The target was a resolvase/invertase-type recombinase catalytic domain-containing protein from Streptomyces.

Target sequence: MTTPPPLAFIYDRNVIQSTQHLDMRLTGCRNYADRHGWVVADQWIDLGDDALEEARPRFGALLEIMRREAPFRPVICLVHNWSRLAHDGGLRSALQTRVALAGGYCATTFDESDERSHAVLVGRGDA

Starting minibinder: MAIVFSERQRERLDEQLRRLWEAFDADDPAGRRLLRAVVEELKQVGDPAFEPYLEPFQERLAKKQ

The two are predicted to dock like this:
């Protein structure tokens, strides 16, 4: 009896209207998940004003599904880089906390994650 | 089915909640609403290890009143 493979929930936000960079980032996330043997559940994208604040409705929808899956398999919020969660450190911290409370963790396509207690130091900000 | 956190997950959450406290700007309405979401989710989880965070976060949310 084996645990199902990790389930990746791809998240992005796009305040500016250019879709070319968004498409590139989403493709990168799918390739990253494939390389790690993660099953991609879907992608959730907050656009415009929704990408900035409280109104992150797509992120909220992502969390709802993540909570349902977390008892059965590893669940991962996969973003291209940390700024896809938020530019602001406080907002980013809050979103990472919400993912953790849903039973999962956040990861980037640059081999960074907050799965462990020191994950916030990825990128060696202390040095 | 409810989430049961491992000891490692609790350690991670403790660090994340501490970092959120330090980074939070009470004057930002968006940040306040996001912190409110965190508080509600903490209550739903119901893990005793995180009870000490509830009152300080709630007090910070109430400060503008």
């Amino acid at each position: 009896m084996t645990t199902p493979p990790p389930l990746a929930f791809i998240y992005d936000r796009n305040v500016i209207q250019s879709t070319q960079h968004l498409d590139m980032r989403l493709t990168g996330c799918r390739n990253y998940a494939d390389r790690h043997g993660w099953v991609v559940a879907d992608q959730w994208i907050d656009l415009g004003d929704d990408a900035l604040e409280e109104a992150r409705p797509r992120f909220g929808a992502l969390l709802e599904i993540m909570r349902r899956e977390a008892p059965f398999r590893p669940v991962i919020c996969l973003v291209h880089n940390w700024s896809r969660l938020a530019h602001d450190g406080g907002l980013r911290s809050a979103l990472q906390t919400r993912v953790a409370l849903a039973g999962g963790y956040c990861a980037t396509t640059f081999d960074e994650s907050d799965e462990r207690s020191h994950a916030v130091l990825v990128g060696r900000g202390d040095a | 089915m409810a989430i049961v956190f491992s000891e490692r997950q609790r350690e991670r959450l403790d660090e994340q909640l501490r970092r959120l406290w330090e980074a939070f700007d009470a004057d930002d309405p968006a940040g306040r609403r996001l912190l409110r979401a965190v508080v509600e989710e903490l209550k739903q989880v119901g893990d005793p290890a995180f009870e000490p965070y509830l009152e300080p976060f709630q007090e910070r949310l109430a400060k503008k009143q």

All structures and outcomes here were computed predictions, and none was tested by experiment.

The first mutant carried M1L and L20V. M1, in the binder's N-terminal loop, had rested on target P71 and F72, and L20, in helix 1, on target S93 and A94. Predicted affinity was severely compromised, and the starting sequence remained the working design. The mutant could not be placed reliably on the target, so there were no contacts to show which replacement did the damage.

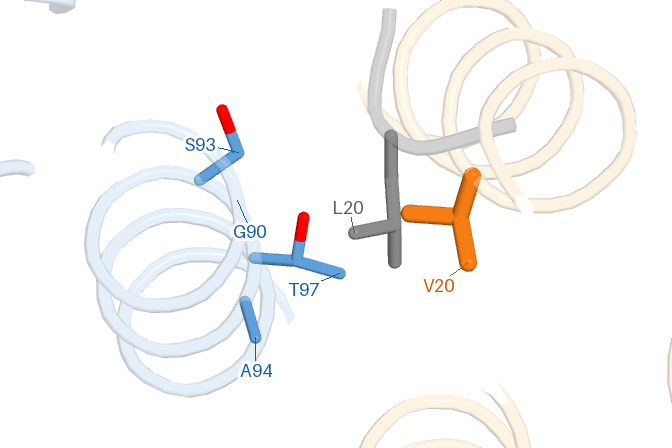
L20V beside target G90, S93, A94 and T97, with the old side chain in gray, the new one in orange and target residues in blue. Each close-up shows one of several predicted models, with close polar atoms joined by dashes; the text goes by what most predictions agree on, which may be fewer bonds.

L20N alone put an amide in place of the leucine that lay against target S93 and A94. Following this replacement, predicted binding was reduced, and leucine stayed. N20 hydrogen-bonded to target S93 and T97, while binder E15 and L34 lost some of their contacts. The new bonds probably did not repay the loss of nonpolar packing and the cost of stripping water from an amide.

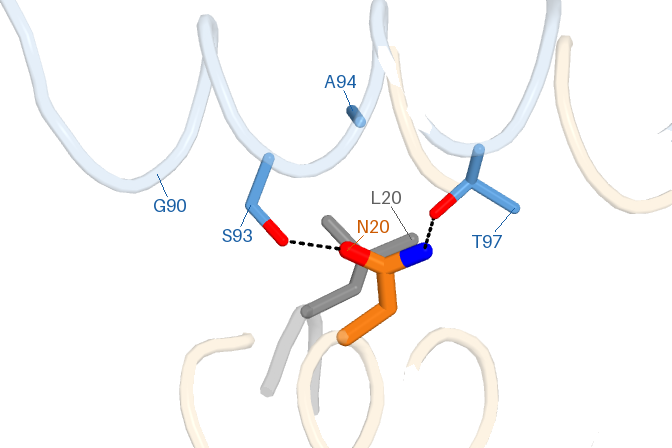
L20N with target G90, S93, A94 and T97.

E15L and L17S both fell in helix 1. E15 had lain against target S117 and H118, hydrogen-bonding to the H118 backbone, and L17 had touched target T97. The pair was predicted to be a large regression from the working design and was dropped. No dependable binding mode emerged. Serine may have removed needed hydrophobic bulk at position 17, though its effect could not be separated from that of E15L.

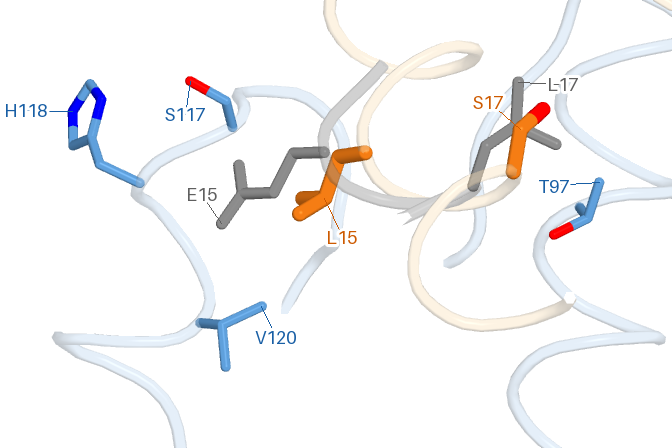
E15L and L17S with target T97, S117, H118 and V120.

R19Y changed a helix 1 residue with no lasting target contact, and V38W a helix 2 residue that sat against target T97 and R98. This binder was predicted to underperform the working design by a wide margin. Its position on the target was uncertain. A tryptophan may have been too large for the space valine had filled, but neither replacement was tested alone.

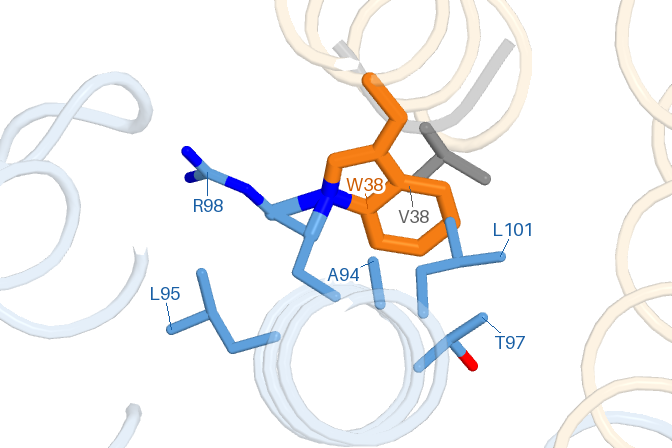
V38W with target A94, L95, T97, R98 and L101.

L17D put a carboxylate where the helix 1 leucine had met target T97. Computed affinity fell sharply, and the mutant was set aside. No convincing complex formed in the model. A short, charged side chain was probably a poor substitute for leucine against the threonine's methyl group, and aspartate may also have weakened the helix. The earlier mutant containing L17S fitted the same reading.

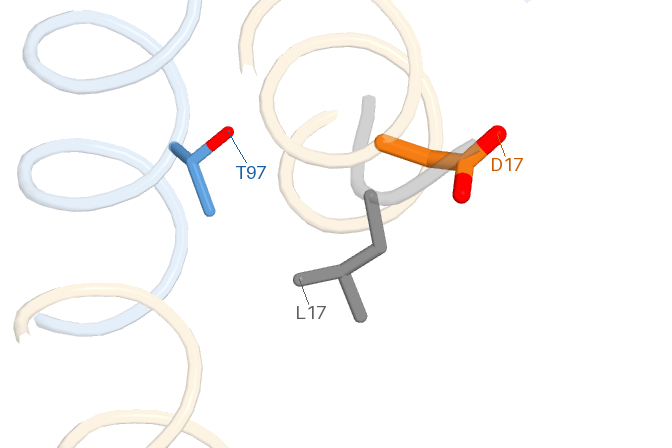
L17D laid onto the earlier design's pose, beside target T97.

L20A shortened the side chain facing target S93 and A94, and E41D shortened a helix 2 residue that formed salt bridges with target R67 and R98. Following the two replacements, modelled binding was reduced, and the pair was not kept. A20 had no stable contact, whereas D41 held both salt bridges and also touched target L101. Lost packing at position 20 was the likelier cause, in line with L20N.

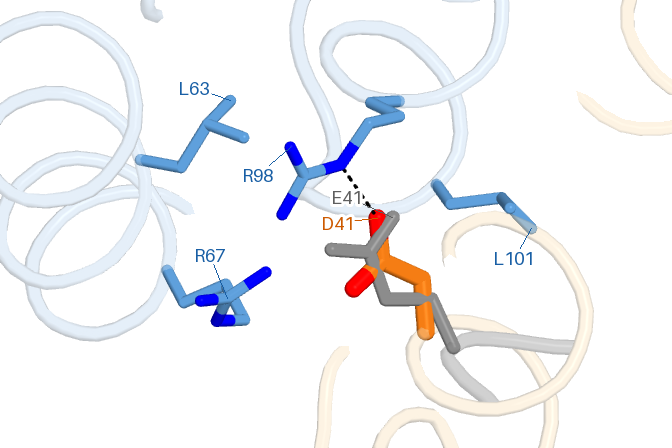
E41D with target L63, R67, R98 and L101.

L13D replaced the helix 1 leucine that covered target A100 and L101. The prediction was a steep step down from the working design. The mutant had no well-defined place on the target. Both target side chains were nonpolar and offered a carboxylate no partner, so burying aspartate there was probably costly.

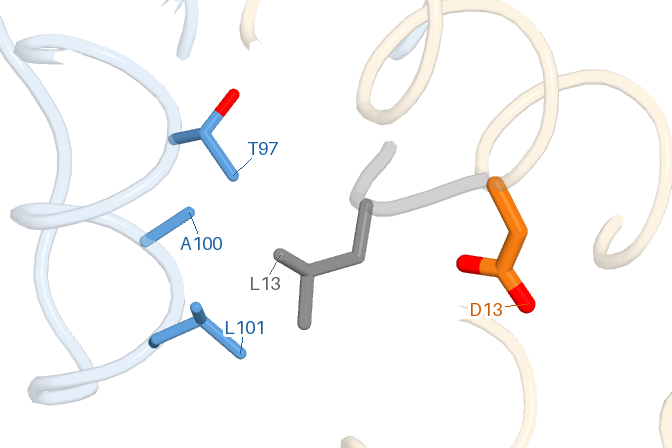
L13D laid onto the earlier design's pose, with target T97, A100 and L101.

R8D reversed a helix 1 charge that sat near the likewise positive target R116, and A30H enlarged a helix 2 residue touching target E53. This binder matched the working design in the predictions and was not adopted. D8 made no persistent contact, while H30 hydrogen-bonded to target E54 and leaned on E54 and L91. Binder E15 lost its contact with target S117 and its bond to the H118 backbone, so gains and losses may have cancelled.

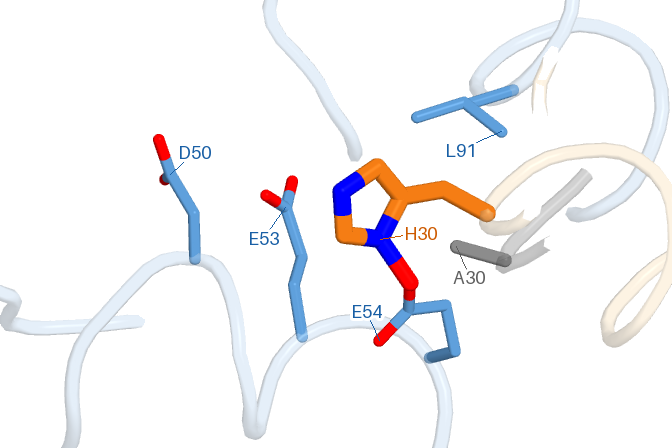
A30H with target D50, E53, E54 and L91.

R12Y came with V45F. In helix 1, R12 had hydrogen-bonded to the backbone of target G104 and E115, and in helix 2, V45 had only grazed target L101. Expected affinity was heavily compromised, and both replacements were discarded. The model gave no trustworthy arrangement of the two chains. Either aromatic ring could have crowded the interface.

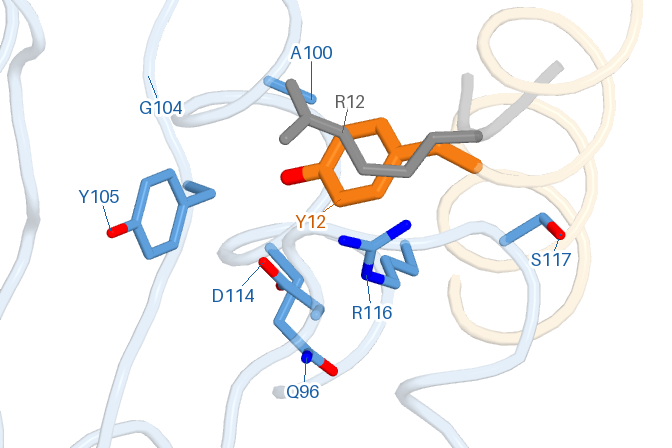
R12Y laid onto the earlier design's pose, with target residues including A100, G104, D114 and R116.

F5G removed the ring that the binder's N-terminal loop had laid on target L101, and R12S shortened the side chain that reached the backbone of target G104 and E115. After these replacements, predicted binding was greatly reduced, so the working design stood. No reliable pose was found. Removing so much side chain from two sites plausibly left this part of the binder unsupported.

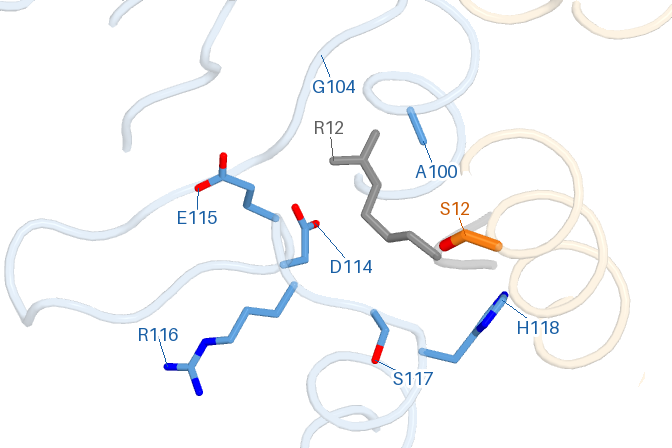
R12S with target A100, G104 and D114 through H118.

R12E reversed the charge of the residue bonded to the backbone of target G104 and E115, while L20S replaced the leucine on target S93 and A94. The mutant was computed to be a major regression from the working design. Its contacts could not be assigned with confidence. Glutamate may have been repelled by target D114 and E115, and serine probably gave up the packing at position 20.

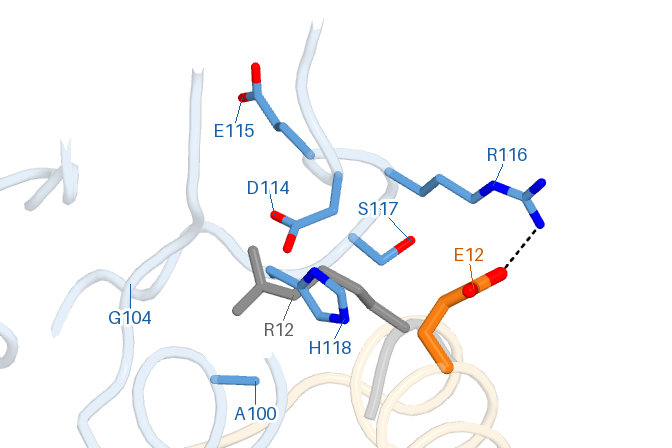
R12E with target A100, G104 and D114 through H118.

G31H added a side chain in helix 2, where glycine had scarcely reached target L91. The binder with G31H was predicted to outbind the working design by a wide margin, and it became the new working design. H31 hydrogen-bonded to D88 in a target loop and lay against G90 and L91 in the adjoining helix. The imidazole apparently suited this mixed surface by offering both a polar group and a flat face. As the only replacement, it accounted for the gain.

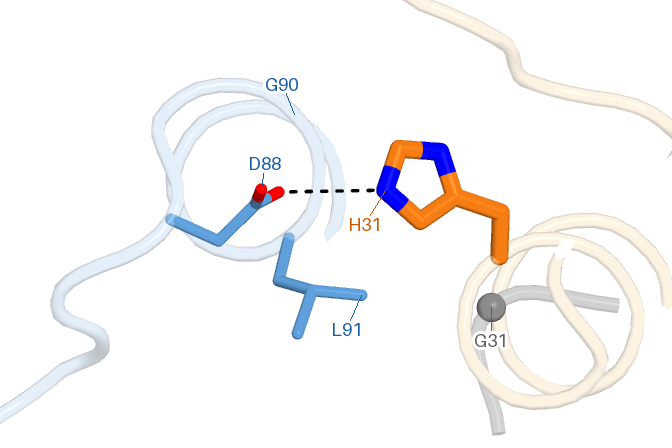
G31H with target D88, G90 and L91.

On that background, R12S was paired with L42W. R12 had bonded to the backbone of target G104 and E115 and stretched along E115, R116 and S117, while L42, in helix 2, had touched target L101. Predicted affinity was badly compromised, and the pair was rejected. S12 only brushed target D114 and R116, and binder E15 lost its hold on target S117 and H118. W42 still met L101. Loosening along the target loop was a plausible cause, though the bulk of tryptophan could also have contributed.

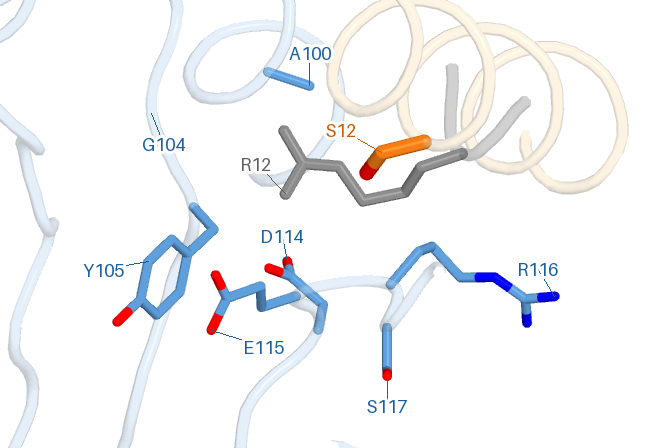
R12S with target A100, G104, Y105 and D114 through S117.

E41D and L42I changed neighbors in helix 2. E41 had formed salt bridges with target R67 and R98, and L42 had rested on target L101. Following these replacements, modelled binding was enhanced, and both joined G31H in the working design. D41 kept the salt bridges, and binder D41, I42 and V45 all lay against target L101. A closer fit around that leucine was the likely benefit. The D41 and V45 contacts had also appeared in the L20A/E41D mutant, but neither E41D nor L42I was isolated, so the credit belonged to the pair.

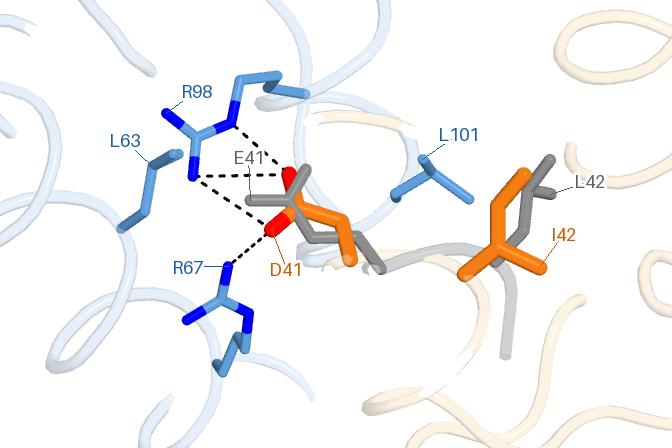
E41D and L42I with target L63, R67, R98 and L101.

R12M was combined with Q44D. By now R12 had added a salt bridge and a backbone hydrogen bond with target D114, and Q44, in helix 2, touched target R67. The prediction showed essentially no change from the working design, which was retained. M12 settled against target A100 and E115, D44 had no regular partner, and binder V38 regained contact with target T97. Packing by the long, flexible methionine may have made up for arginine's polar bonds.

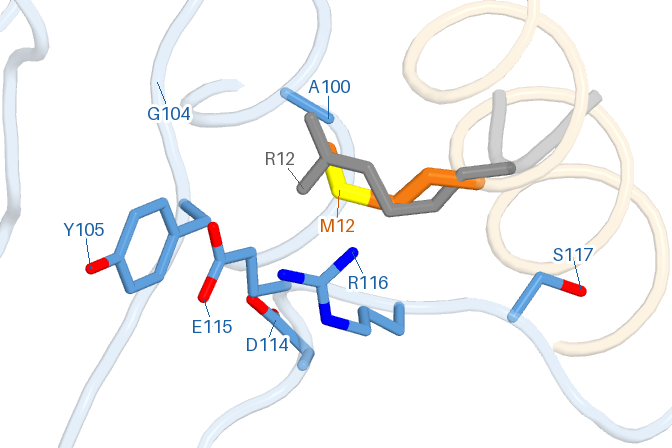
R12M with target A100, G104, Y105 and D114 through S117.

E15G removed the side chain lying on target S117 and H118, and Q44R replaced the glutamine beside target R67. This binder roughly equalled the working design in computed binding and was not carried forward. G15 made only a glancing contact with target L121. R44 still touched R67, with its charge close to both that arginine and target R98. The contacts did not explain why these apparent penalties cost so little.

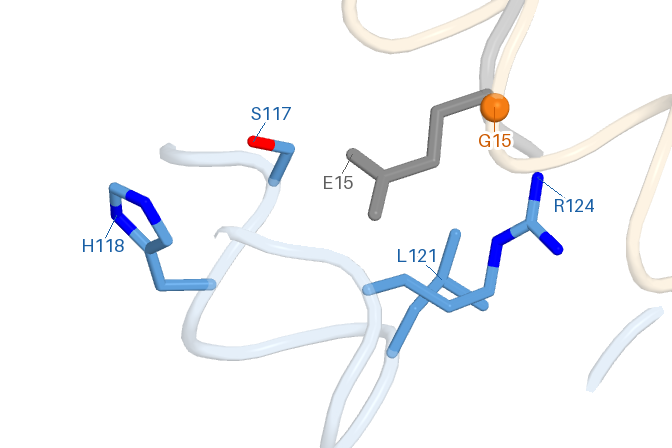
E15G with target S117, H118, L121 and R124.

F5L replaced the loop phenylalanine on target L101, and R19N a helix 1 arginine that just skimmed target H118. Expected affinity was compromised, so F5 and R19 stayed. L5 no longer lay on L101 and only grazed target A100 and G103, while N19 found no lasting partner. Binder M1 also lost target F72, and binder I3 lost target A70 and G103. This suggested that the aromatic ring had helped seat the whole N-terminal loop, although R19N could not be ruled out.

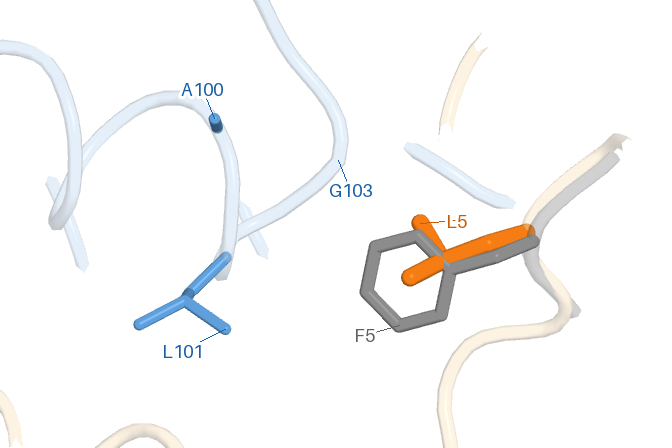
F5L with target A100, L101 and G103.

A37R and I42R placed arginines in helix 2, where A37 had touched target R98 and I42 target L101. With both in place, predicted binding was much reduced, and neither was kept. R37 lay against target A55 and R98, but R42 hardly reached L101, and binder I3, R12 and A30 lost contacts elsewhere. Poorer hydrophobic cover of L101 and extra positive charge beside R98 were both plausible causes.

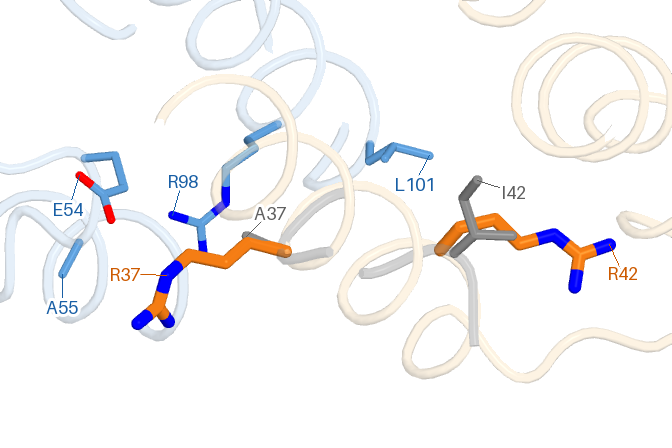
A37R and I42R with target E54, A55, R98 and L101.

R12Q and E15H changed helix 1, where R12 had engaged target G104 and D114 through S117, and E15 had met target S117 and H118. The mutant was predicted to be about level with the working design and did not displace it. Q12 kept the hydrogen bond to the G104 backbone and the contact with E115, and H15 touched S117. Binder R8 gained packing and a backbone hydrogen bond with target E115, which may have offset the lost bonds.

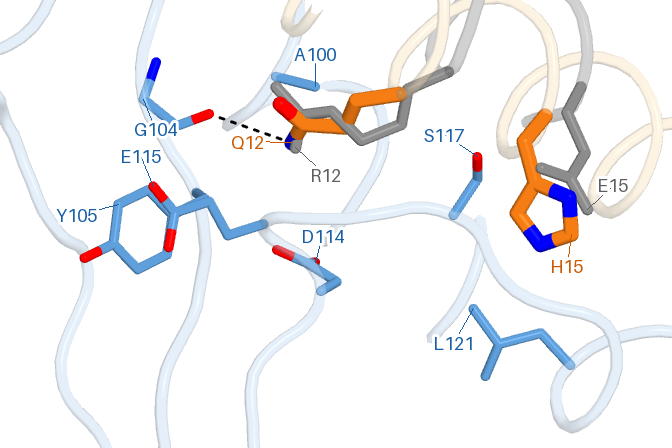
R12Q and E15H with target residues including G104, D114, E115 and S117.

The best design overall carried G31H, E41D and L42I. It was predicted to bind far better than the starting design, and its interface was modelled with confidence.

Final sequence: MAIVFSERQRERLDEQLRRLWEAFDADDPAHRRLLRAVVEDIKQVGDPAFEPYLEPFQERLAKKQ

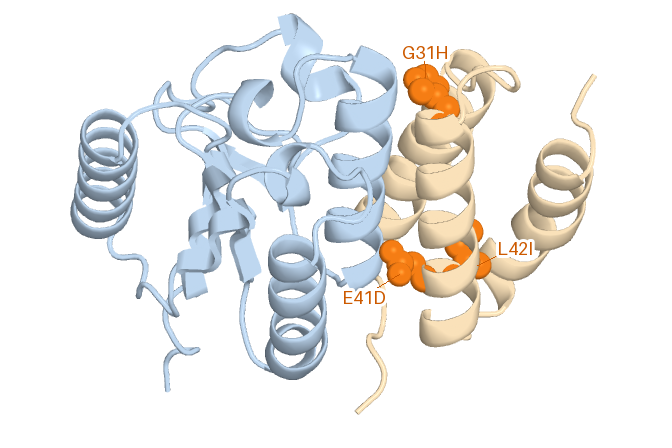
The whole final complex, with the target in pale blue, the binder in pale orange and the side chains that differ from the start as orange spheres.

Taken together, the predictions favored a hydrophobic binder face along the target helix from G90 to A102. Binder L13 on target A100 and L101, L17 on T97, and L20 on A94 had the clearest support, since a single polar replacement at each lowered predicted binding. Around target L101, the favored designs had phenylalanine at binder position 5 and leucine or isoleucine at 42. At the edges of this face, the predictions favored histidine at binder position 31, reaching target D88, G90 and L91, and an acid at 41 facing target R67 and R98, best as aspartate together with I42.

Binder position 12 appeared to suit a long, flexible side chain without needing a positive charge. Mutants with methionine or glutamine held level, while those with serine, tyrosine or glutamate fared much worse, though always with a second replacement and on earlier designs. Positions 8, 15, 30 and 44 each tolerated some change without gain. The predictions disfavored aspartate at 13 or 17 and smaller or polar residues at 20. On the weaker evidence of paired replacements, they also disfavored losing the ring at 5, large aromatics at 38, 42 or 45, and arginines at 37 and 42.